# Shaping a nanobody against the endoribonuclease YbeY

Our target is YbeY from a Chloroflexota bacterium, a member of an endoribonuclease family involved in ribosomal RNA maturation. The site spans a helix and adjoining loop near the start of the chain, together with a helical stretch near its end.

Here is the target: MLRRLVAFAGDVEPTLPAGDWTVTLRLTNDEQIAEIHDRFFGDPTPTDVITFPSGDALTSEEGYFGDIVVSVMTAAENAAAMQHSANREIAFLLLHGLLHLSGYDDATDGDREIMLARQSLILDLFEQAEEPDW

And here is our starting nanobody: QVQLVESGGGLVQAGGSLRLSCAASGITVSNSFMGWYRQAPGKERELVAGIFSKGGRTYYADSVKGRFTISRDNAKNTVYLQMNSLKPEDTAVYYCAALGAENVAKMYWGQGTQVTVSS

Predicted complex (target, then binder):
Amino acid sequence: MLRRLVAFAGDVEPTLPAGDWTVTLRLTNDEQIAEIHDRFFGDPTPTDVITFPSGDALTSEEGYFGDIVVSVMTAAENAAAMQHSANREIAFLLLHGLLHLSGYDDATDGDREIMLARQSLILDLFEQAEEPDW
Amino acid sequence: QVQLVESGGGLVQAGGSLRLSCAASGITVSNSFMGWYRQAPGKERELVAGIFSKGGRTYYADSVKGRFTISRDNAKNTVYLQMNSLKPEDTAVYYCAALGAENVAKMYWGQGTQVTVSS
Repeated sequence: MLRRLVAFAGDVEPTLPAGDWTVTLRLTNDEQIAEIHDRFFGDPTPTDVITFPSGDALTSEEGYFGDIVVSVMTAAENAAAMQHSANREIAFLLLHGLLHLSGYDDATDGDREIMLARQSLILDLFEQAEEPDW
Repeated sequence: QVQLVESGGGLVQAGGSLRLSCAASGITVSNSFMGWYRQAPGKERELVAGIFSKGGRTYYADSVKGRFTISRDNAKNTVYLQMNSLKPEDTAVYYCAALGAENVAKMYWGQGTQVTVSS
């Protein structure tokens, strides 16, 4: 289902590239994501999602967009708080990663609110059109 | 300022056809997800058909597959819903909808057009 979500997001979101493109989704836990967070960002605390843009474009496959790393433990906690399934939350965090890779920024509270609301709209539309089993 | 204006609704006999139009301004239909929703009395609004900005992909609800066709005319910035083989259960207010442009967290809605299918 998540592969269909990535394709759907590419179809509806102008900032995502047209044509064939790929990302890698890595599902991990709080301990491993905190290690990644510390190693690459100097922050040893867990986080829900980390994104890595593709490397040097001359040495990367054309169309490879980057890596998205999600903690399934944090996703489960968020899902409980938001009263939806853990799989839906993983999908929401995947969309967050995709929007970040495409150029969205959530450095300010205002930008973050817009980004999260747009993620919700895209996910709602995906659910209406694709009827995912989560 | 985004505006979506529907037209083409009306009364039609079962088995008949109608073509709905949605003229858009303030947003480009070729760059946005565009959808047709409908709401019958006492029911929730439902997505009936959608057309995606990239890839030309379309979506149809099961209840209308094979009977309804969504299309767009980019030069006129207009989206259409061709409704054939209409049934009384297609009676509803039909709304055009658009997903906002990049960095816009909003779905835009038209005011709706009534479609009534008599037996």

We number each chain sequentially, without an antibody numbering scheme. Every structure here, and every gain, loss or tie, is a computational estimate rather than a measurement.

At the outset, the binder's CDR2 loop meets target residues 8 to 18 and reaches Ala129 and Glu130, while CDR3 lies against target Ile114, Arg118 and Leu121. Each variant changes the current lead, meaning the best design so far, and is compared with it.

## Tyr59Ser/Gly100Val

We annotate Tyr59Ser/Gly100Val as strongly reducing predicted affinity. In the lead, CDR2's Tyr59 rests on target Ala129, and the backbone of CDR3's Gly100 hydrogen-bonds to target Arg118. The variant has no reliable pose. Losing the ring or crowding the glycine's position could each be responsible, and we keep the starting design.

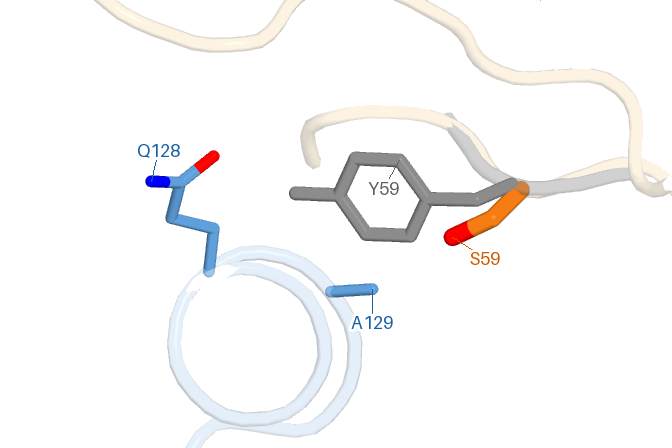
Tyr59Ser, laid onto the earlier pose near target Gln128 and Ala129, with the old side chain gray, the new one orange and target residues blue. Here and below, any dashes link polar atoms that lie close in one sampled model; the text counts only contacts that most of the models share.

## Val104Pro

As far as binding goes, Val104Pro is predicted to be beneficial. This CDR3 position keeps its backbone hydrogen bond to target Arg118, and the proline now nestles against target Tyr104, Ile114 and Arg118. Its ring may both fill space and steady the loop, although binder Ala101 and Asn103 give up hydrogen bonds. This becomes the current lead.

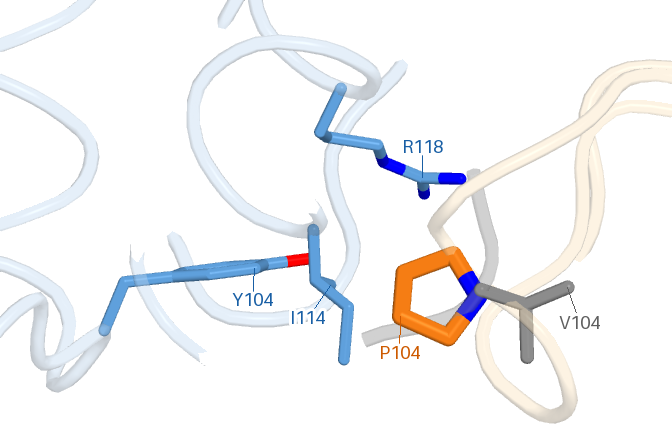
Val104Pro beside target Tyr104, Ile114 and Arg118.

## Lys106Gly

When you put Lys106Gly into CDR3, predicted affinity falls sharply. The lysine only grazes target Leu121, and glycine gains a backbone hydrogen bond to target Arg118. Elsewhere, though, binder Tyr37 and Ser53 lose hydrogen bonds to target Gln128 and Val12. The contacts don't clearly explain so large a drop, and the lead stands.

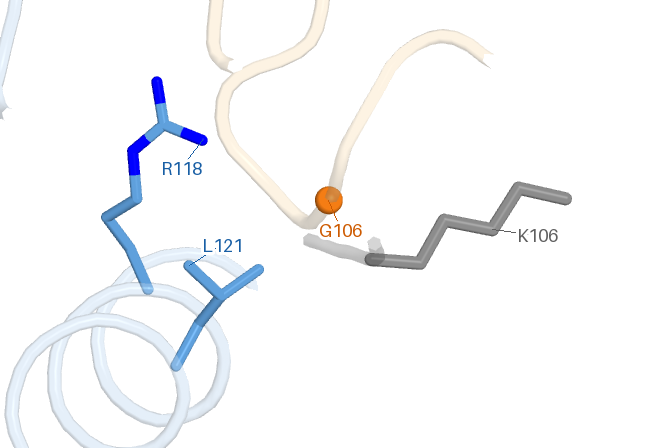
Lys106Gly near target Arg118 and Leu121.

## Pro104Ile

Pro104Ile earns the label affinity-reducing in the prediction. Isoleucine keeps the backbone bond to target Arg118 but loses proline's close fit against target Tyr104 and Ile114. The loop's contacts revert toward those seen with valine, suggesting that shape matters here more than hydrophobicity alone. Proline stays.

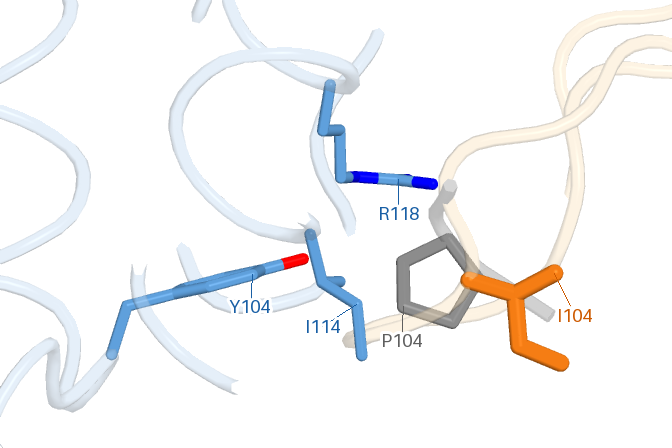
Pro104Ile with target Tyr104, Ile114 and Arg118.

## Leu99Phe/Pro104Leu

For modelled binding, Leu99Phe/Pro104Leu is highly detrimental. In the lead, CDR3's Leu99 lies against target Arg118 and Leu121; the variant cannot be placed with confidence. Phenylalanine may be too bulky there, but the proline disappears too, so we can't assign blame. We carry neither forward.

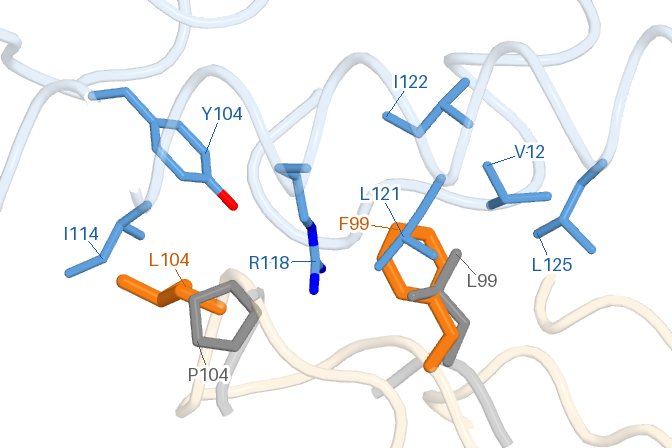
Leu99Phe/Pro104Leu among target Val12, Tyr104, Ile114, Arg118, Leu121 and Leu125.

## Asn31Thr/Lys54Asn/Ala105Pro

Introduce Asn31Thr/Lys54Asn/Ala105Pro, and computed affinity drops steeply. In the lead, CDR1's Asn31 touches target Pro14, CDR3's Ala105 touches target Ile114, and CDR2's Lys54 hydrogen-bonds to the target backbone at Gly10, Glu13 and Leu16. Asparagine may be too short for that job, but with no dependable pose this remains a guess. The lead is unchanged.

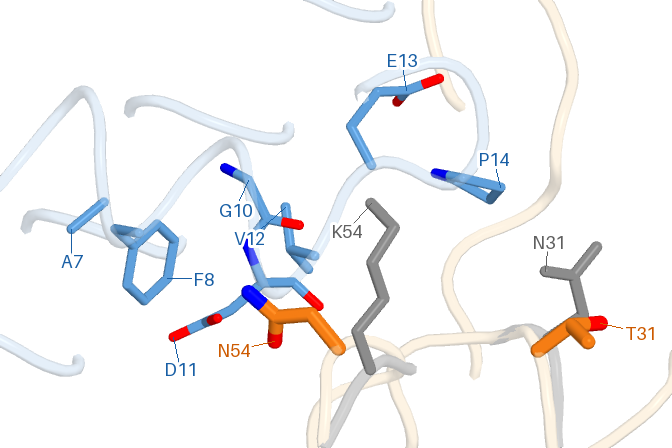
Lys54Asn and Asn31Thr, laid onto the earlier pose near target Gly10, Asp11, Glu13 and Pro14.

## Ser53Arg/Lys106Gly

Our annotation for Ser53Arg/Lys106Gly is affinity-enhancing, as predicted. CDR2's Ser53 bonds to the backbone of target Asp11 and Val12. Arginine reaches further, to target Gly10, Glu13 and Leu16, taking over much of binder Lys54's role. Backbone carbonyls at a helix end make natural partners for its positive, hydrogen-donating tip.

Gly106 again bonds to target Arg118. Since that change alone fares badly, Arg53 evidently makes the difference in this pair. Both enter the current lead.

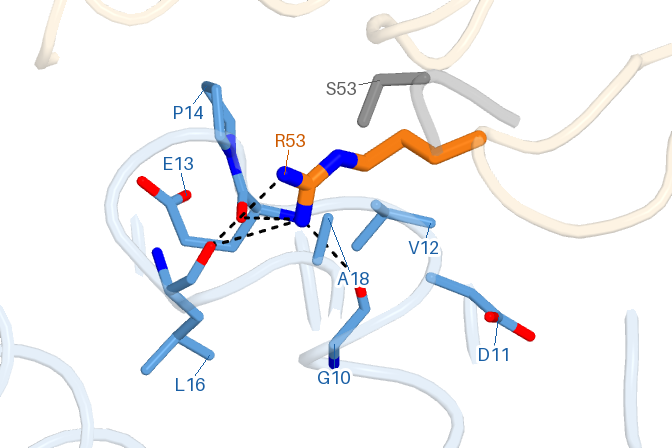
Ser53Arg with target Gly10, Asp11, Val12, Glu13, Leu16 and Ala18.

## Ser32His/Lys54Gly

Where binding is concerned, Ser32His/Lys54Gly is expected to be detrimental. In CDR1, histidine reaches target Pro14, where serine has no lasting contact. But glycine gives up Lys54's contact with target Ala18, and binder Arg53 loses some packing as well. Perhaps the lysine supports its neighbour. We keep the lead.

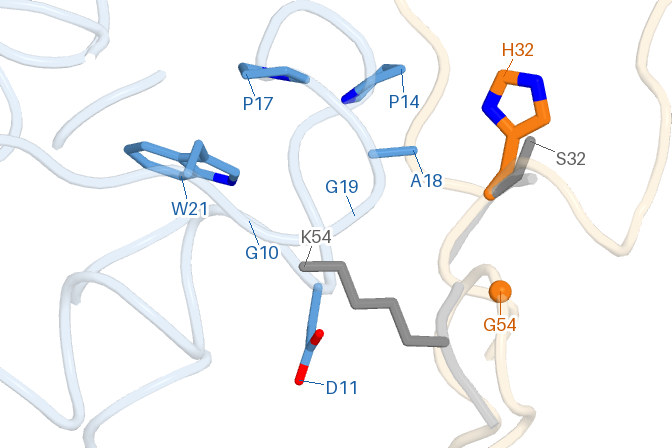
Lys54Gly and Ser32His near target Asp11, Pro14 and Ala18.

## Met107Tyr

Put Met107Tyr into CDR3, and predicted affinity holds about level. Both side chains lean on target Leu121, so one large residue seems to stand in for another. Binder Tyr59 gains a hydrogen bond to target Gln128 without any clear payoff, and methionine remains for this step.

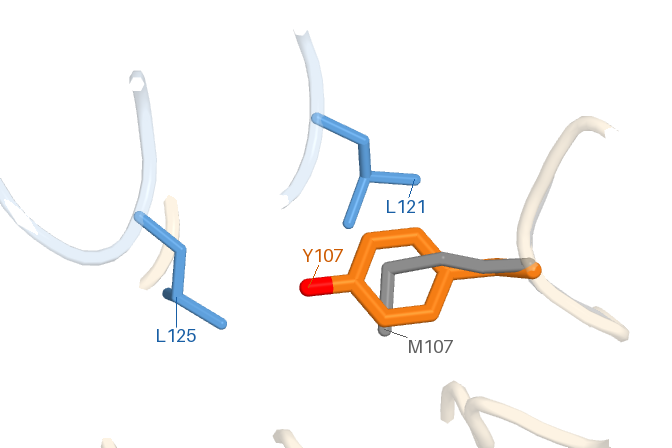
Met107Tyr beside target Leu121 and Leu125.

## Asn31Thr/Ser32His/Met107Tyr

We label Asn31Thr/Ser32His/Met107Tyr as raising predicted affinity. Thr31 drops asparagine's faint contact with target Ala18, His32 brushes target Pro14, and Tyr107 still covers target Leu121. Binder Leu99 also picks up target Val12. Tyrosine alone is neutral, so the CDR1 changes appear to contribute, though these slight contacts don't explain how. All three join the current lead.

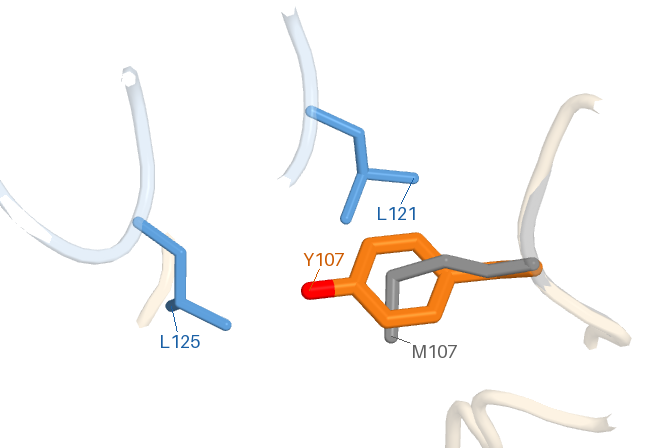
Met107Tyr in this variant, with target Leu121 and Leu125.

## Arg57Leu/Gly106Leu

For binding the target, Arg57Leu/Gly106Leu is computed to be very harmful. CDR2's Arg57 forms salt bridges with target Asp11 and Glu130, which leucine cannot do. Leucine at 106 also adds bulk close to target Arg118 and Leu121. No trustworthy pose emerges to separate these explanations, and the lead stays.

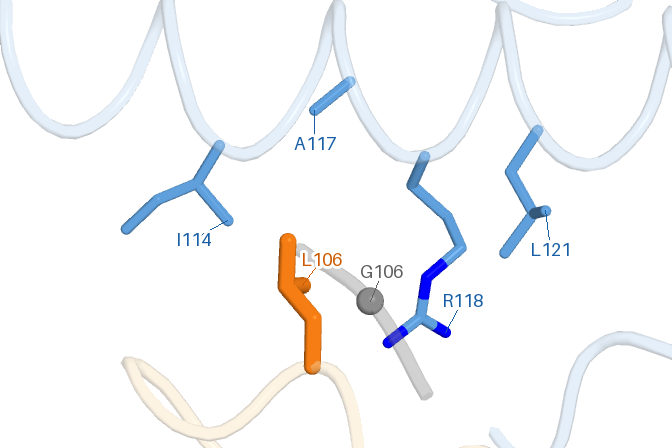
Gly106Leu near target Ile114, Ala117, Arg118 and Leu121.

## Phe52Asn/Arg53Phe/Gly106Arg

With Phe52Asn/Arg53Phe/Gly106Arg in the binder, expected affinity plunges. In the lead, CDR2's Phe52 covers target Phe8, Asp11 and Val12. This variant removes that ring, strips away Arg53's side-chain hydrogen bonds, and could set a positive charge beside target Arg118. Any of these might explain its uncertain placement, and we leave it behind.

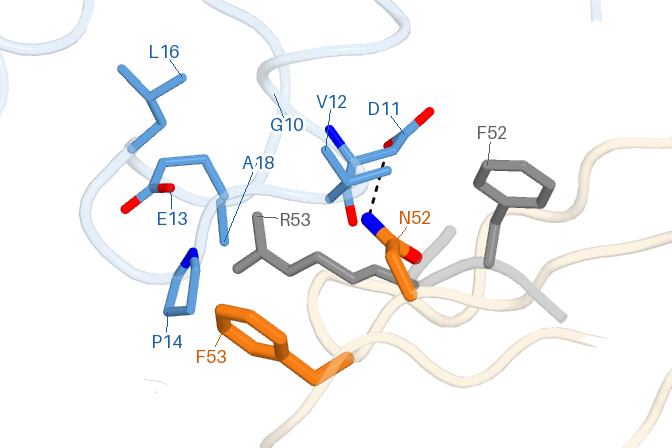
Arg53Phe and Phe52Asn near target Gly10, Asp11, Val12, Glu13 and Leu16.

## Leu99Val/Ala105Lys/Tyr107His

The predicted annotation for Leu99Val/Ala105Lys/Tyr107His is strongly affinity-reducing. In the lead, these CDR3 positions cover a largely hydrophobic surface that includes target Val12, Ile114 and Leu121. Shorter or more polar side chains plausibly suit it less well, though we have no credible pose to check. None is kept.

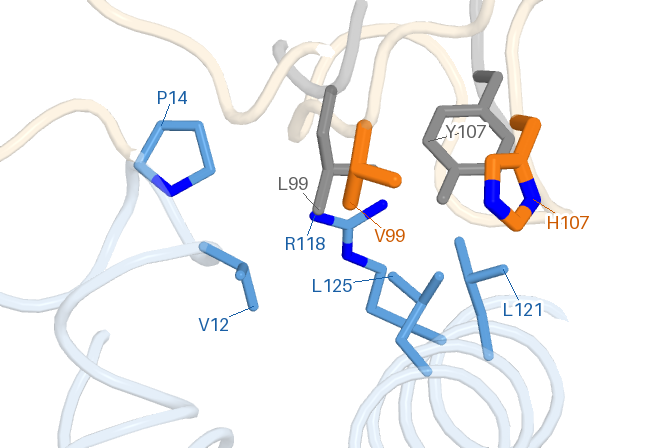
Leu99Val and Tyr107His with target Val12, Arg118, Leu121 and Leu125.

## Phe52Asn/Lys54Gly/Tyr107Phe

In terms of predicted binding, Phe52Asn/Lys54Gly/Tyr107Phe is severely detrimental. Asn52 still touches target Asp11 but loses Phe8 and Val12, and Gly54 lets go of target Asp11 and Ala18. Phe107 extends from target Leu121 to Leu125, yet the weakened CDR2 contacts probably outweigh that gain. We stay with the lead.

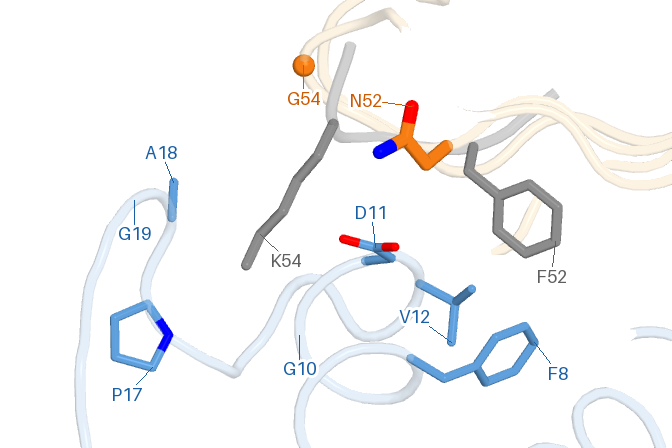
Phe52Asn and Lys54Gly near target Phe8, Asp11, Val12 and Ala18.

## Phe33Leu/Ala105Thr

When you make Phe33Leu/Ala105Thr, modelled affinity falls. CDR1's Phe33 spans target Val12 and Leu125, whereas leucine reaches only Val12. Thr105 adds target Ala117 to its contact with Ile114, but binder Pro104 loses its hydrogen bond to target Tyr104. Either change could carry the cost, and we take neither.

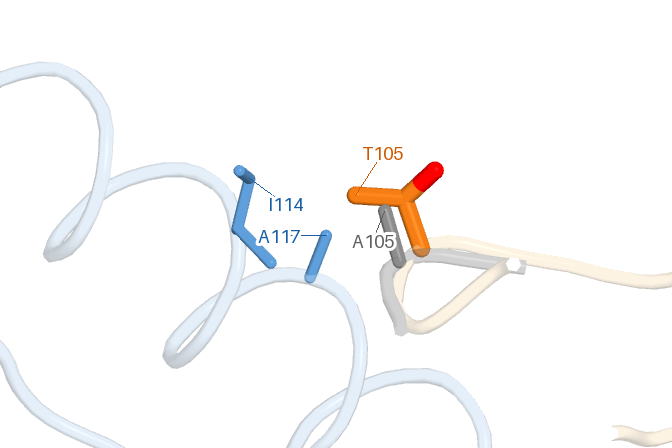
Ala105Thr beside target Ile114 and Ala117.

## Phe52Ile/Tyr107Gly

We mark Phe52Ile/Tyr107Gly as greatly reducing computed affinity. It removes the aromatic rings lying against target Phe8 and Val12 on one side and target Leu121 on the other. Lost hydrophobic coverage is a reasonable inference, but the model settles on no convincing arrangement. The lead holds.

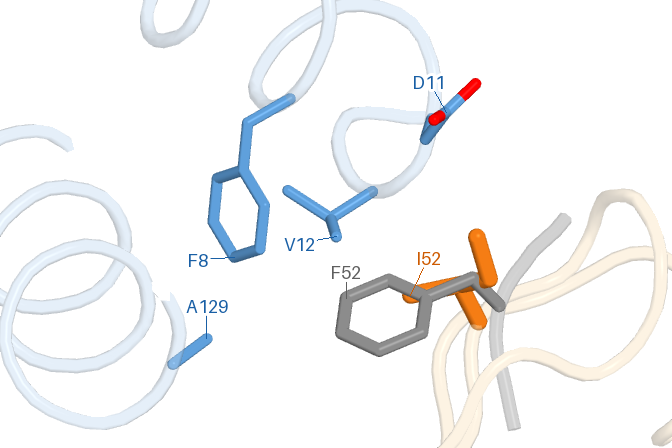
Phe52Ile near target Phe8, Asp11, Val12 and Ala129.

## What this target wants from a binder

Our best design carries Asn31Thr/Ser32His/Ser53Arg/Val104Pro/Lys106Gly/Met107Tyr. It is predicted to bind far better than the starting nanobody, with moderate confidence in its interface.

Here is its sequence: QVQLVESGGGLVQAGGSLRLSCAASGITVSTHFMGWYRQAPGKERELVAGIFRKGGRTYYADSVKGRFTISRDNAKNTVYLQMNSLKPEDTAVYYCAALGAENPAGYYWGQGTQVTVSS

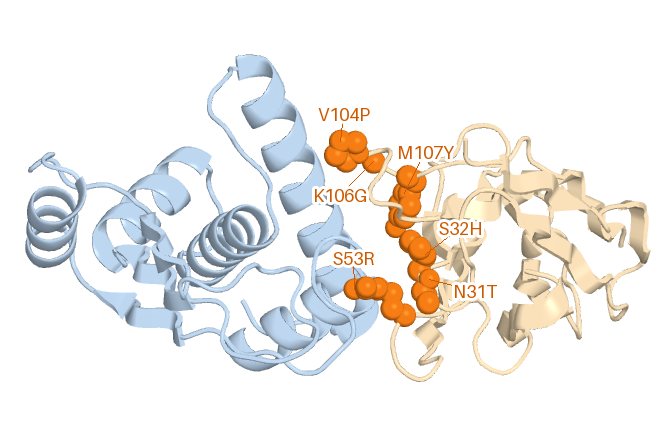
The whole final complex, with the target pale blue, the binder pale orange and side chains that differ from the start as orange spheres.

So what do the predictions favor? In CDR2, they favor long, positive side chains: Arg53 for the target backbone at Gly10, Glu13 and Leu16, Lys54 alongside it, and Arg57 for target Asp11 and Glu130.

They favor hydrophobic coverage too, with aromatic Phe52 over target Phe8 and Val12, Phe33 spanning target Val12 and Leu125, and Tyr59 against target Gln128 and Ala129. Target Leu121 is covered by binder Leu99 and a large residue at 107, where methionine and tyrosine both serve.

In CDR3, they favor proline at 104, fitted against target Tyr104 and Ile114, with small neighbours at 100 and 105 and backbone hydrogen bonds to target Arg118.

The predictions discourage replacing that proline, shrinking the aromatic residues or removing CDR2's positive charges, though most of that evidence comes from combined changes. Binder Asp62 also sits near the like-charged target Glu131, a possible liability that remains untested. Finally, judge each change in context: Gly106 is favored only in company with Arg53.